# A minibinder for a Flavobacteriales serine hydrolase domain-containing protein

The target was a serine hydrolase domain-containing protein from Flavobacteriales.

Target sequence: MANEATQQKLNTQTVFELASVSKQFTAMGIVLLAKQGKLNYDDKMSKYIPELSFYGDITIRHLLHHTAGLPDYMALFEQHWDKTKFAVNQDIVNLMATHQPAVLFQPNEKYEYSNTGYALLGLIIEKASKNPFLPI

Starting minibinder: QRRSRRREMTEERILRNALISGRNLARRTGNEKIQRAFDKTLEEFDEEFGGEPVEEDDDEEFPEDFTEEQFREMFKEIRRLLRFLRRRRR

The predicted pose of the binder on its target:
């Protein structure tokens, strides 16, 4: 049986599907959405992920440039996640919202390569690309 | 000295990194013709935009399957971004 209609995008490529290929394509997806006016680099992360509004001033630009200061989500998963379960990016958000880990530094204070930041960018791409039939 | 711009991810560097990533995926999946297309595109990109050194040799997690149709869509989006960058230069 074909999946529910929500699997329609498996037959067509979207920026979201390309963003899951690698972090480099995640970054490319953000740039494409920005060039098309679907988001702004200076939008707060919380515009797209309101559950993380307590992180305040973090922007898409901070996430993109590895200057957001977000903590590594893997520690939350090691402490709080049933490792027999499949995890998705929303689970990262849920654990961060629940445990509210402190930032490592304030935005733009340092550069530190962030798996957390890019996972959140992937989710932002998904939310900004709500219509899978629109090119980005 | 300005040897590295790793902290500042310019749109040109982001596109170049995506080209590298696509080439690595084509190599891993055994798509030699597609790998050559990425190599040629990278060469043209570097001639046009003055490529920056990429010091990373990433252990990227790639999907298990990647079809020729998916590569075609990837190139379509790469060409779209390339057109945006070219307009800005003029």
């Amino acid at each position: 049986m074909a999946n529910e209609a929500t699997q329609q995008k498996l037959n067509t490529q979207t920026v979201f599907e390309l963003a899951s290929v690698s972090k480099q394509f995640t970054a490319m997806g953000i740039v494409l959405l920005a060039k098309q006016g679907k988001l702004n680099y200076d939008d707060k992360m919380s515009k797209y992920i309101p559950e993380l509004s307590f992180y305040g001033d973090i922007t898409i630009r901070h996430l993109l440039h590895h200057t957001a200061g977000l903590p590594d989500y893997m520690a939350l998963f090691e402490q709080h996640w049933d490792k027999t379960k499949f995890a998705v990016n929303q689970d990262i958000v849920n654990l961060m919202a629940t445990h509210q880990p402190a930032v490592l530094f304030q935005p733009n204070e340092k550069y530190e390569y962030s798996n957390t930041g890019y996972a959140l960018l992937g989710l932002i791409i998904e939310k900004a690309s709500k219509n899978p039939f629109l090119p980005i | 000295q300005r040897r590295s711009r790793r902290r500042e991810m310019t749109e040109e560097r982001i596109l170049r990194n995506a080209l590298i990533s696509g080439r690595n995926l084509a190599r891993r999946t055994g798509n030699e013709k597609i790998q050559r297309a990425f190599d040629k595109t990278l060469e043209e990109f570097d001639e046009e935009f003055g490529g920056e050194p990429v010091e990373e040799d990433d252990d990227e997690e790639f999907p298990e399957d990647f079809t020729e149709e998916q590569f075609r869509e990837m190139f379509k989006e790469i060409r779209r971004l390339l057109r945006f960058l070219r307009r800005r230069r003029r």

All structures, and all judgments of whether a swap strengthened, weakened or preserved binding, were computed rather than measured.

## Trial 1: E73K/F84V

With the starting design as the baseline, E73K/F84V lowered predicted affinity. In binder helix 3, the charge reversal at 73 traded a faint contact with target L18 for one with target L10. V84 still lay against target K35, but valine is smaller than phenylalanine and less suited to a helix, which may have mattered. Binder S21 also lost its hydrogen bond to target S22.

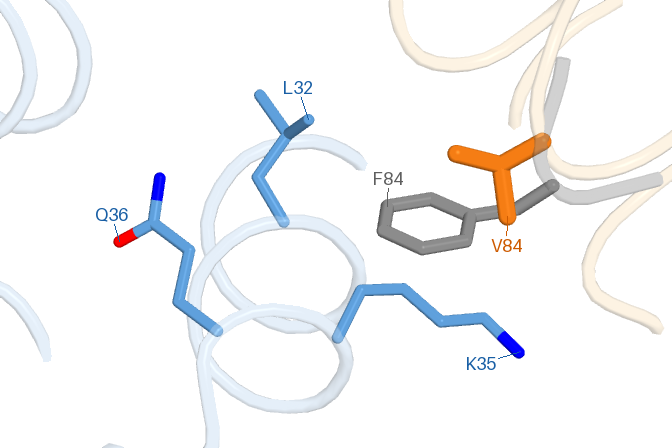
F84V beside target L32, K35 and Q36, with the old side chain gray, the new one orange and target residues blue. The close-ups each come from a single predicted structure, whose polar contacts are dashed; the discussion ignores those that don't recur across predictions.

## Trial 2: Q70N/R80P

Modelled with the target, the Q70N/R80P variant seemed a far weaker binder and could not be placed reliably. In binder helix 3, Q70 had only grazed target L18, whereas R80 had rested on target L32. Proline lacks a backbone hydrogen-bond donor and probably disturbed the helix, although its effect was not isolated.

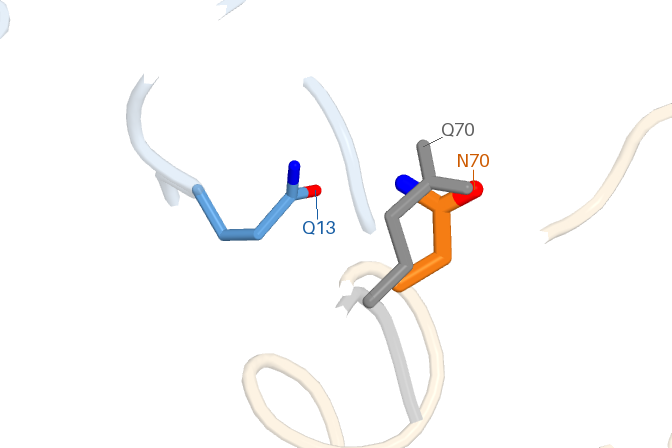
Q70N near target Q13, with the variant superimposed on the earlier design's pose.

## Trial 3: R6A/N17D/E60M

As a result of R6A/N17D/E60M, much predicted affinity was lost. In binder helix 1, position 6 made no lasting contact either way, and D17 stayed against target Q24, now carrying a charge. In the loop, M60 gave up the glutamate's slight contact with target S22 and Q24. The S21 hydrogen bond disappeared, as did the contacts of binder F62 with target V21 and binder E77 with target L18, suggesting a wider loosening.

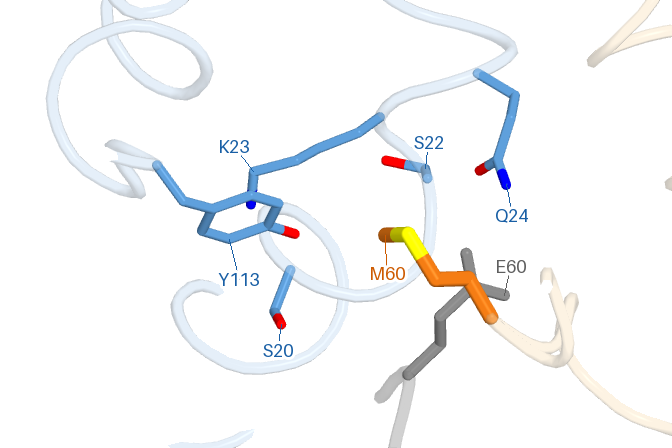
E60M with target S20, S22, K23, Q24 and Y113.

## Trial 4: I14V/E69D/Q70L

The I14V/E69D/Q70L variant was compared with the current lead, and its predicted binding was judged far worse. No dependable pose emerged. Binder I14, in helix 1, had nestled among target A27, M28, V31 and L64, a hydrophobic patch that the shorter valine may have underfilled. E69 and Q70, in helix 3, had made little or no contact, making them less obvious causes.

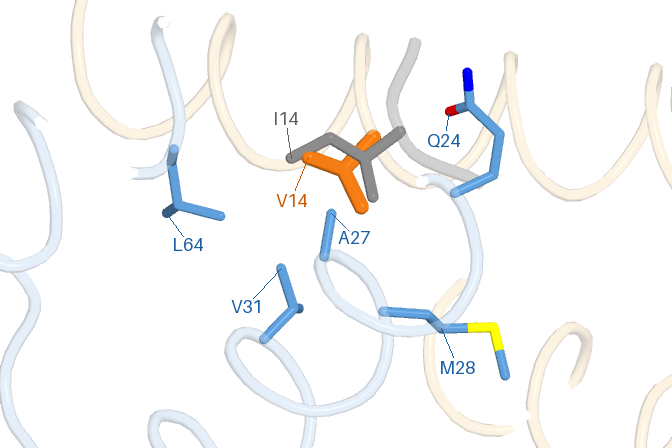
I14V among target Q24, A27, M28, V31 and L64.

## Trial 5: R7L/M9T/E77G

Against the current lead, R7L/M9T/E77G sharply lowered predicted affinity and left the pose uncertain. In binder helix 1, R7 had no stable partner, while M9 had leaned on target H65. E77, in helix 3, had lain across target L18 and L32. Glycine removes that side chain and makes a helix more flexible, and threonine has less reach than methionine, so either could have contributed.

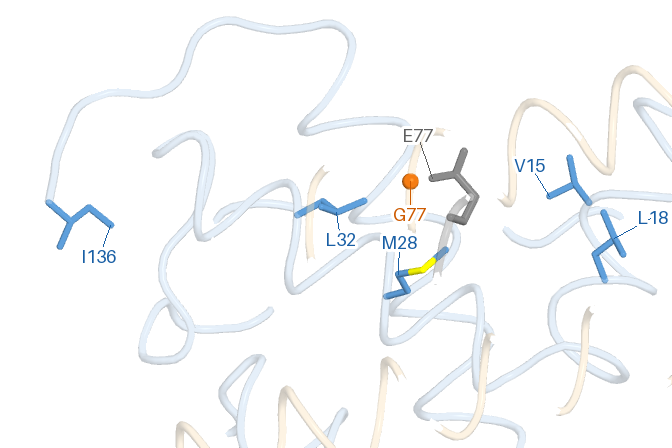
E77G with target V15, L18, M28, L32 and I136.

## Trial 6: N17A/F84L

In the modelled complex, N17A/F84L appeared to be a much weaker binder. A17 in helix 1 still met target Q24, and L84 in helix 3 still met target K35. Elsewhere, binder I14, S21 and F62 lost their respective contacts with target L64, S22 and V21. Positions 17 and 84 had each now kept their partners in two less favorable variants, so merely touching the same residue was apparently not enough.

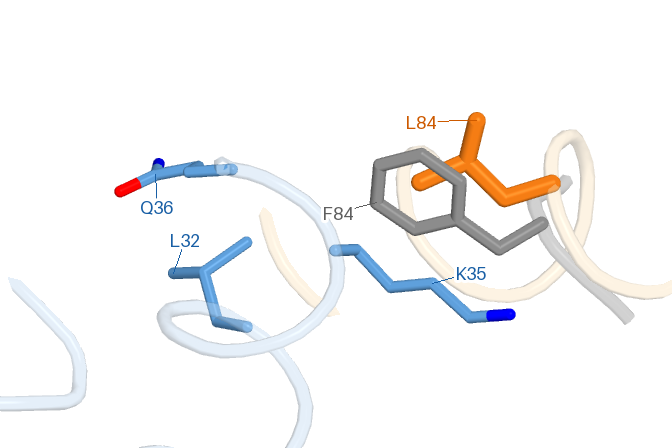
F84L beside target L32, K35 and Q36.

## Trial 7: E56F/M74L/E77Q

With E56F/M74L/E77Q, predicted affinity was gained. In the binder loop, F56 reached target Q24, where the glutamate had found no partner. In helix 3, L74 kept target F25 but released L18 and V21, while Q77 kept target L32 but released L18. The S21 hydrogen bond and the contact of binder F66 with target V21 also lapsed, so neither was essential.

Glutamine retains glutamate's length without placing a charge against leucine, which may have helped, as may the new aromatic contact. No swap could be credited alone, and all three were carried forward as the current lead.

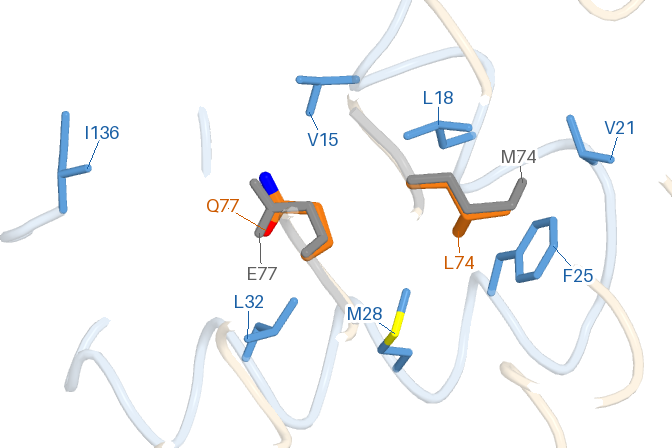
E77Q and M74L with target V15, L18, V21, F25, M28, L32 and I136.

## Trial 8: A18F/E69F

Set against the current lead, A18F/E69F was judged far worse in predicted binding, with no trustworthy pose. Binder A18, in helix 1, had sat against target M28, and a phenyl ring probably needed more room than this spot allowed. E69, in helix 3, had been free of the target, though its swap could not be excluded as a cause.

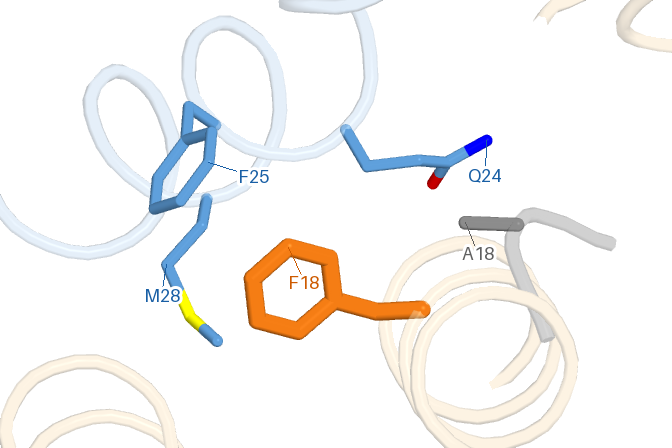
A18F with target Q24, F25 and M28.

## Trial 9: E11K/E73R

Relative to the current lead, E11K/E73R greatly lowered predicted affinity. Binder E11, in helix 1, had rested on target V31, formed a salt bridge with target K35 and hydrogen-bonded to target Y41. Lysine kept only the V31 contact and put a positive charge where a negative one had paired with K35, the likeliest reason for the loss. Position 73 in helix 3 stayed clear of the target, and a new backbone hydrogen bond from binder M9 to target H65 did not compensate.

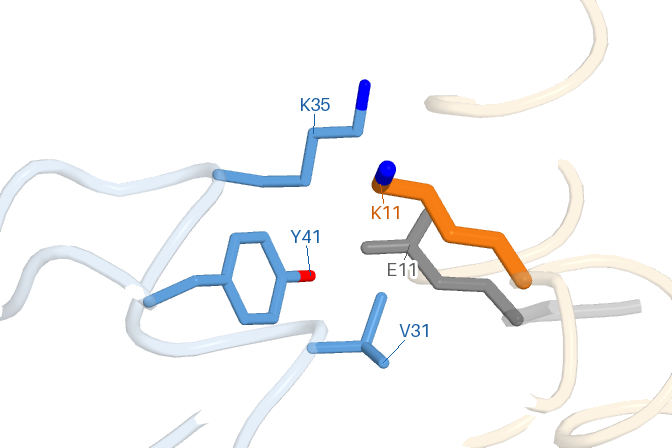
E11K with target V31, K35 and Y41.

## Trial 10: R7K/L74I/I78L

The modelled R7K/L74I/I78L variant was seemingly a far weaker binder. In helix 1, K7 touched target Y111, as R7 did in the current lead. In helix 3, I74 kept target F25 and added L18, and L78 stayed on target M28. Binder F66 gained target T14, while binder F84 lost target L32. These contacts did not explain so large a drop, though the altered branching at 74 and 78 may have spoiled a close fit.

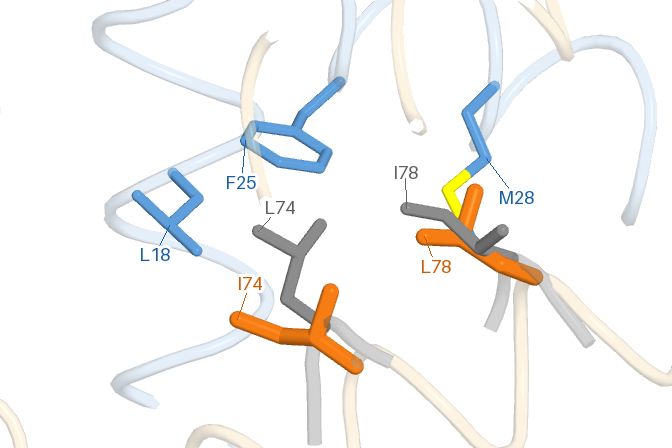
L74I and I78L against target L18, F25 and M28.

## Trial 11: T10M/R88Q

Through T10M/R88Q, the binder gained predicted affinity. In helix 1, T10 had made no lasting contact, but the longer methionine reached target Y41 and H65, whose rings suit a flexible, sulfur-containing side chain. Binder R7 also settled against Y41. In helix 3, R88 had held a positive charge near target K35, and glutamine replaced that likely repulsion with a hydrogen bond. Either swap could account for the gain, and both joined the current lead.

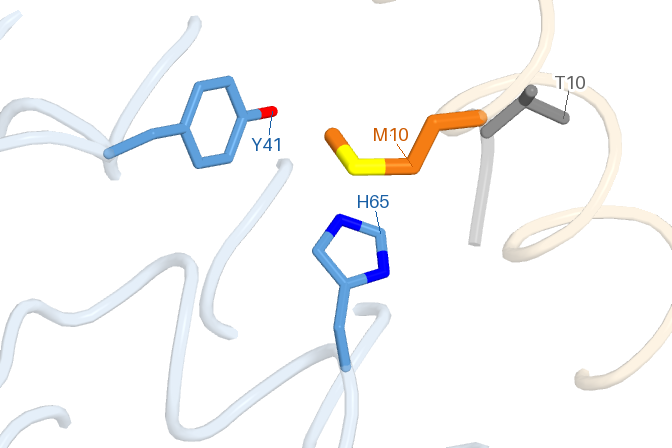
T10M with target Y41 and H65.

## Trial 12: R7E/F62W/T67S

When R7E/F62W/T67S was compared with the current lead, its predicted binding was judged about equivalent. E7, in helix 1, kept target Y41 and exchanged the arginine's proximity to target K35 for a salt bridge with target R61, but binder R3 now lay near K35. In the loop, W62 lost target V21 while binder P63 picked it up, and position 67 remained unengaged. Gains and losses may have cancelled, and the swaps were not kept.

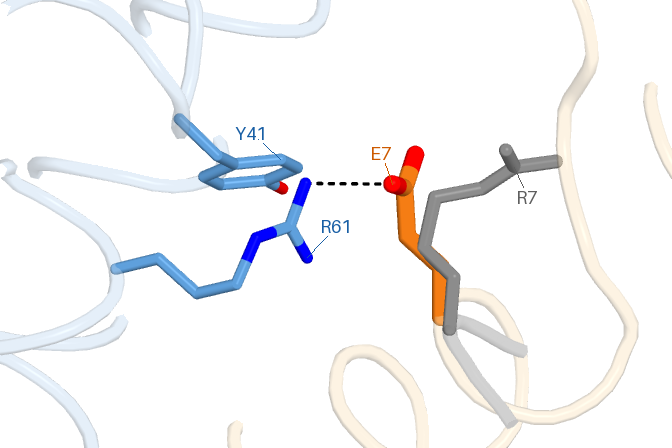
R7E with target Y41 and R61.

## Trial 13: E11K/E60D

With the current lead as the baseline, E11K/E60D steeply lowered predicted affinity, and no reliable pose was found. The shorter loop residue D60 replaced a glutamate that had lain against target S22. The helix 1 swap, shared with trial 9, again removed the acidic partner of target K35 and Y41. Two large losses with different accompanying swaps strengthened the case against lysine at 11.

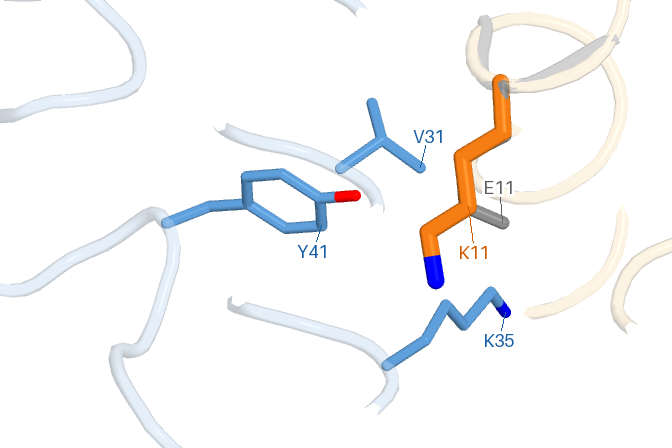
E11K with target V31, K35 and Y41, the variant superimposed on the earlier design's pose.

## Trial 14: G22A/E60Q

Modelled with the target, G22A/E60Q seemed about as strong a binder as the current lead. In helix 1, alanine's methyl group turned a marginal contact with target F25 into a firmer one, while binder N17 lost target Q24. In the loop, Q60 left target S22 and only brushed Q24. The added packing brought no net benefit, and neither swap was retained.

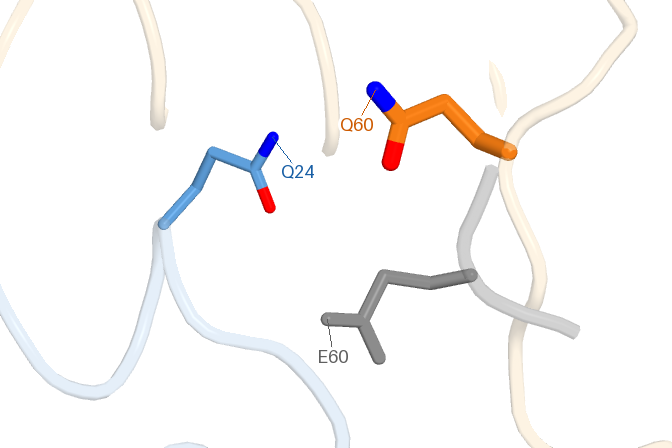
E60Q near target Q24, with the old binder superimposed on the new pose.

## Trial 15: G22P/D58S

As a result of G22P/D58S, a large share of predicted affinity was lost. Loop position 58 had no partner before or after. P22 made no lasting contact, binder S21 lost target F25, and binder N17 lost target Q24. Since alanine had been tolerated at 22, proline probably distorted helix 1. New contacts of binder P63 with target V21 and binder L74 with target M28 did not make up for the losses.

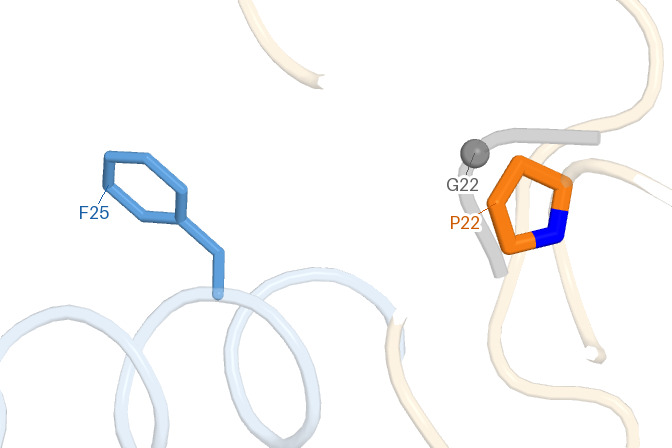
G22P beside target F25.

## Trial 16: G22A/D59N

The G22A/D59N variant was weighed against the current lead, and its predicted binding was judged much the same. A22 in helix 1 again met target F25, now joined by binder F66, and binder N17 again left target Q24. In the loop, N59 lost the aspartate's hydrogen bond to target Y113. That bond was either minor or offset by the new packing. The current lead stood.

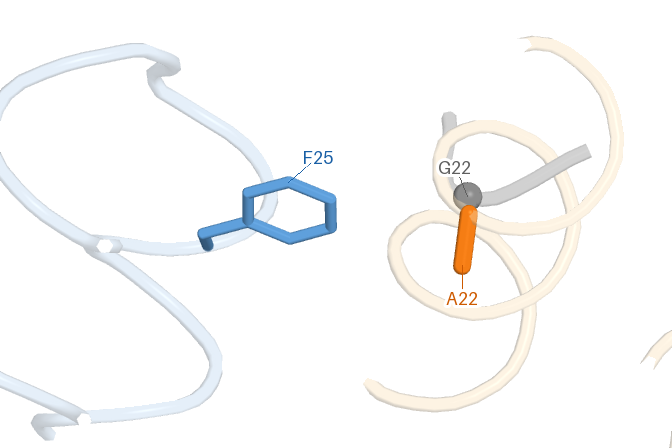
G22A beside target F25.

## Trial 17: R7E/E60Q

R7E/E60Q kept predicted affinity near the current lead's baseline. As in trial 12, E7 in helix 1 retained target Y41 and paired with target R61, while binder R3 came close to the like-charged target K35. Q60 in the loop only skimmed target S22 and Q24. The salt bridge again brought no overall advantage, and the swaps were set aside.

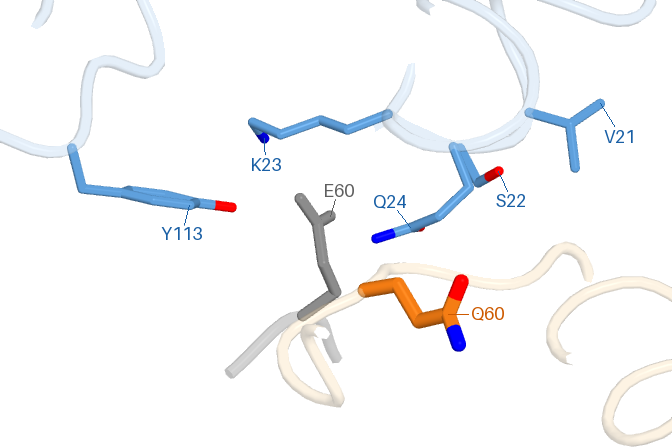
E60Q with target V21, S22, K23, Q24 and Y113.

## Trial 18: M10A/G22Q

In the model, M10A/G22Q appeared to be a far weaker binder, without a dependable pose. Both swaps lay in helix 1. Alanine was too short to reproduce methionine's contacts with target Y41 and H65, and glutamine may have been crowded beside target F25. Yet designs with threonine at 10 had held a pose without those contacts, so their loss alone was an incomplete explanation.

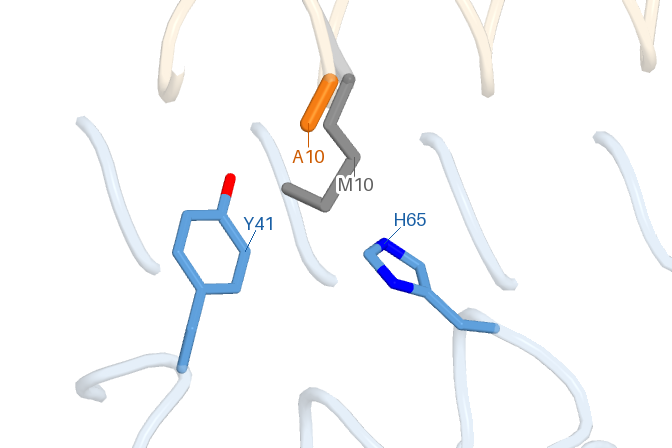
M10A with target Y41 and H65.

## The final design and what the target favors

The best design came from trial 11 and carried T10M/E56F/M74L/E77Q/R88Q. Its predicted binding was far better than the start's, and its interface was modelled with confidence.

Final minibinder: QRRSRRREMMEERILRNALISGRNLARRTGNEKIQRAFDKTLEEFDEEFGGEPVEFDDDEEFPEDFTEEQFRELFKQIRRLLRFLRRQRR

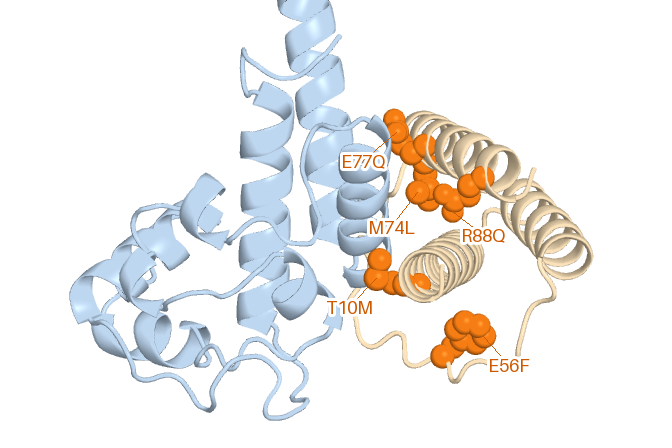
The final complex, with the target pale blue, the binder pale orange and side chains that differ from the start as orange spheres.

The predictions favored two binder helices covering a hydrophobic target surface. In helix 1, that meant isoleucine at 14 against target A27, M28 and V31, a small residue at 18 against M28, and methionine at 10 against Y41 and H65. In helix 3, L74 covered target L18 and F25, I78 covered M28, and L81 covered V31 and L32. Long side chains at 77 and 80 lay on target L32, with neutral glutamine at 77, and aromatic F84 spanned target L32, K35 and Q36.

At the polar edge, the predictions favored glutamate at binder position 11 to engage target K35 and Y41, and glutamine at 88 as a hydrogen-bond partner for K35. Binder position 7 and loop positions 59, 60 and 62 tolerated some swaps, while position 22 accepted glycine or alanine.

Because swaps always came in groups, the cautions are inferences. The predictions argued against lysine at 11, proline within either helix, glycine at 77, bulk at 18 or 22, and shrinking the side chains at 10, 14 or 84. They also favored keeping N17 and the exact shapes of L74 and I78, since variants that preserved their contacts still fared poorly.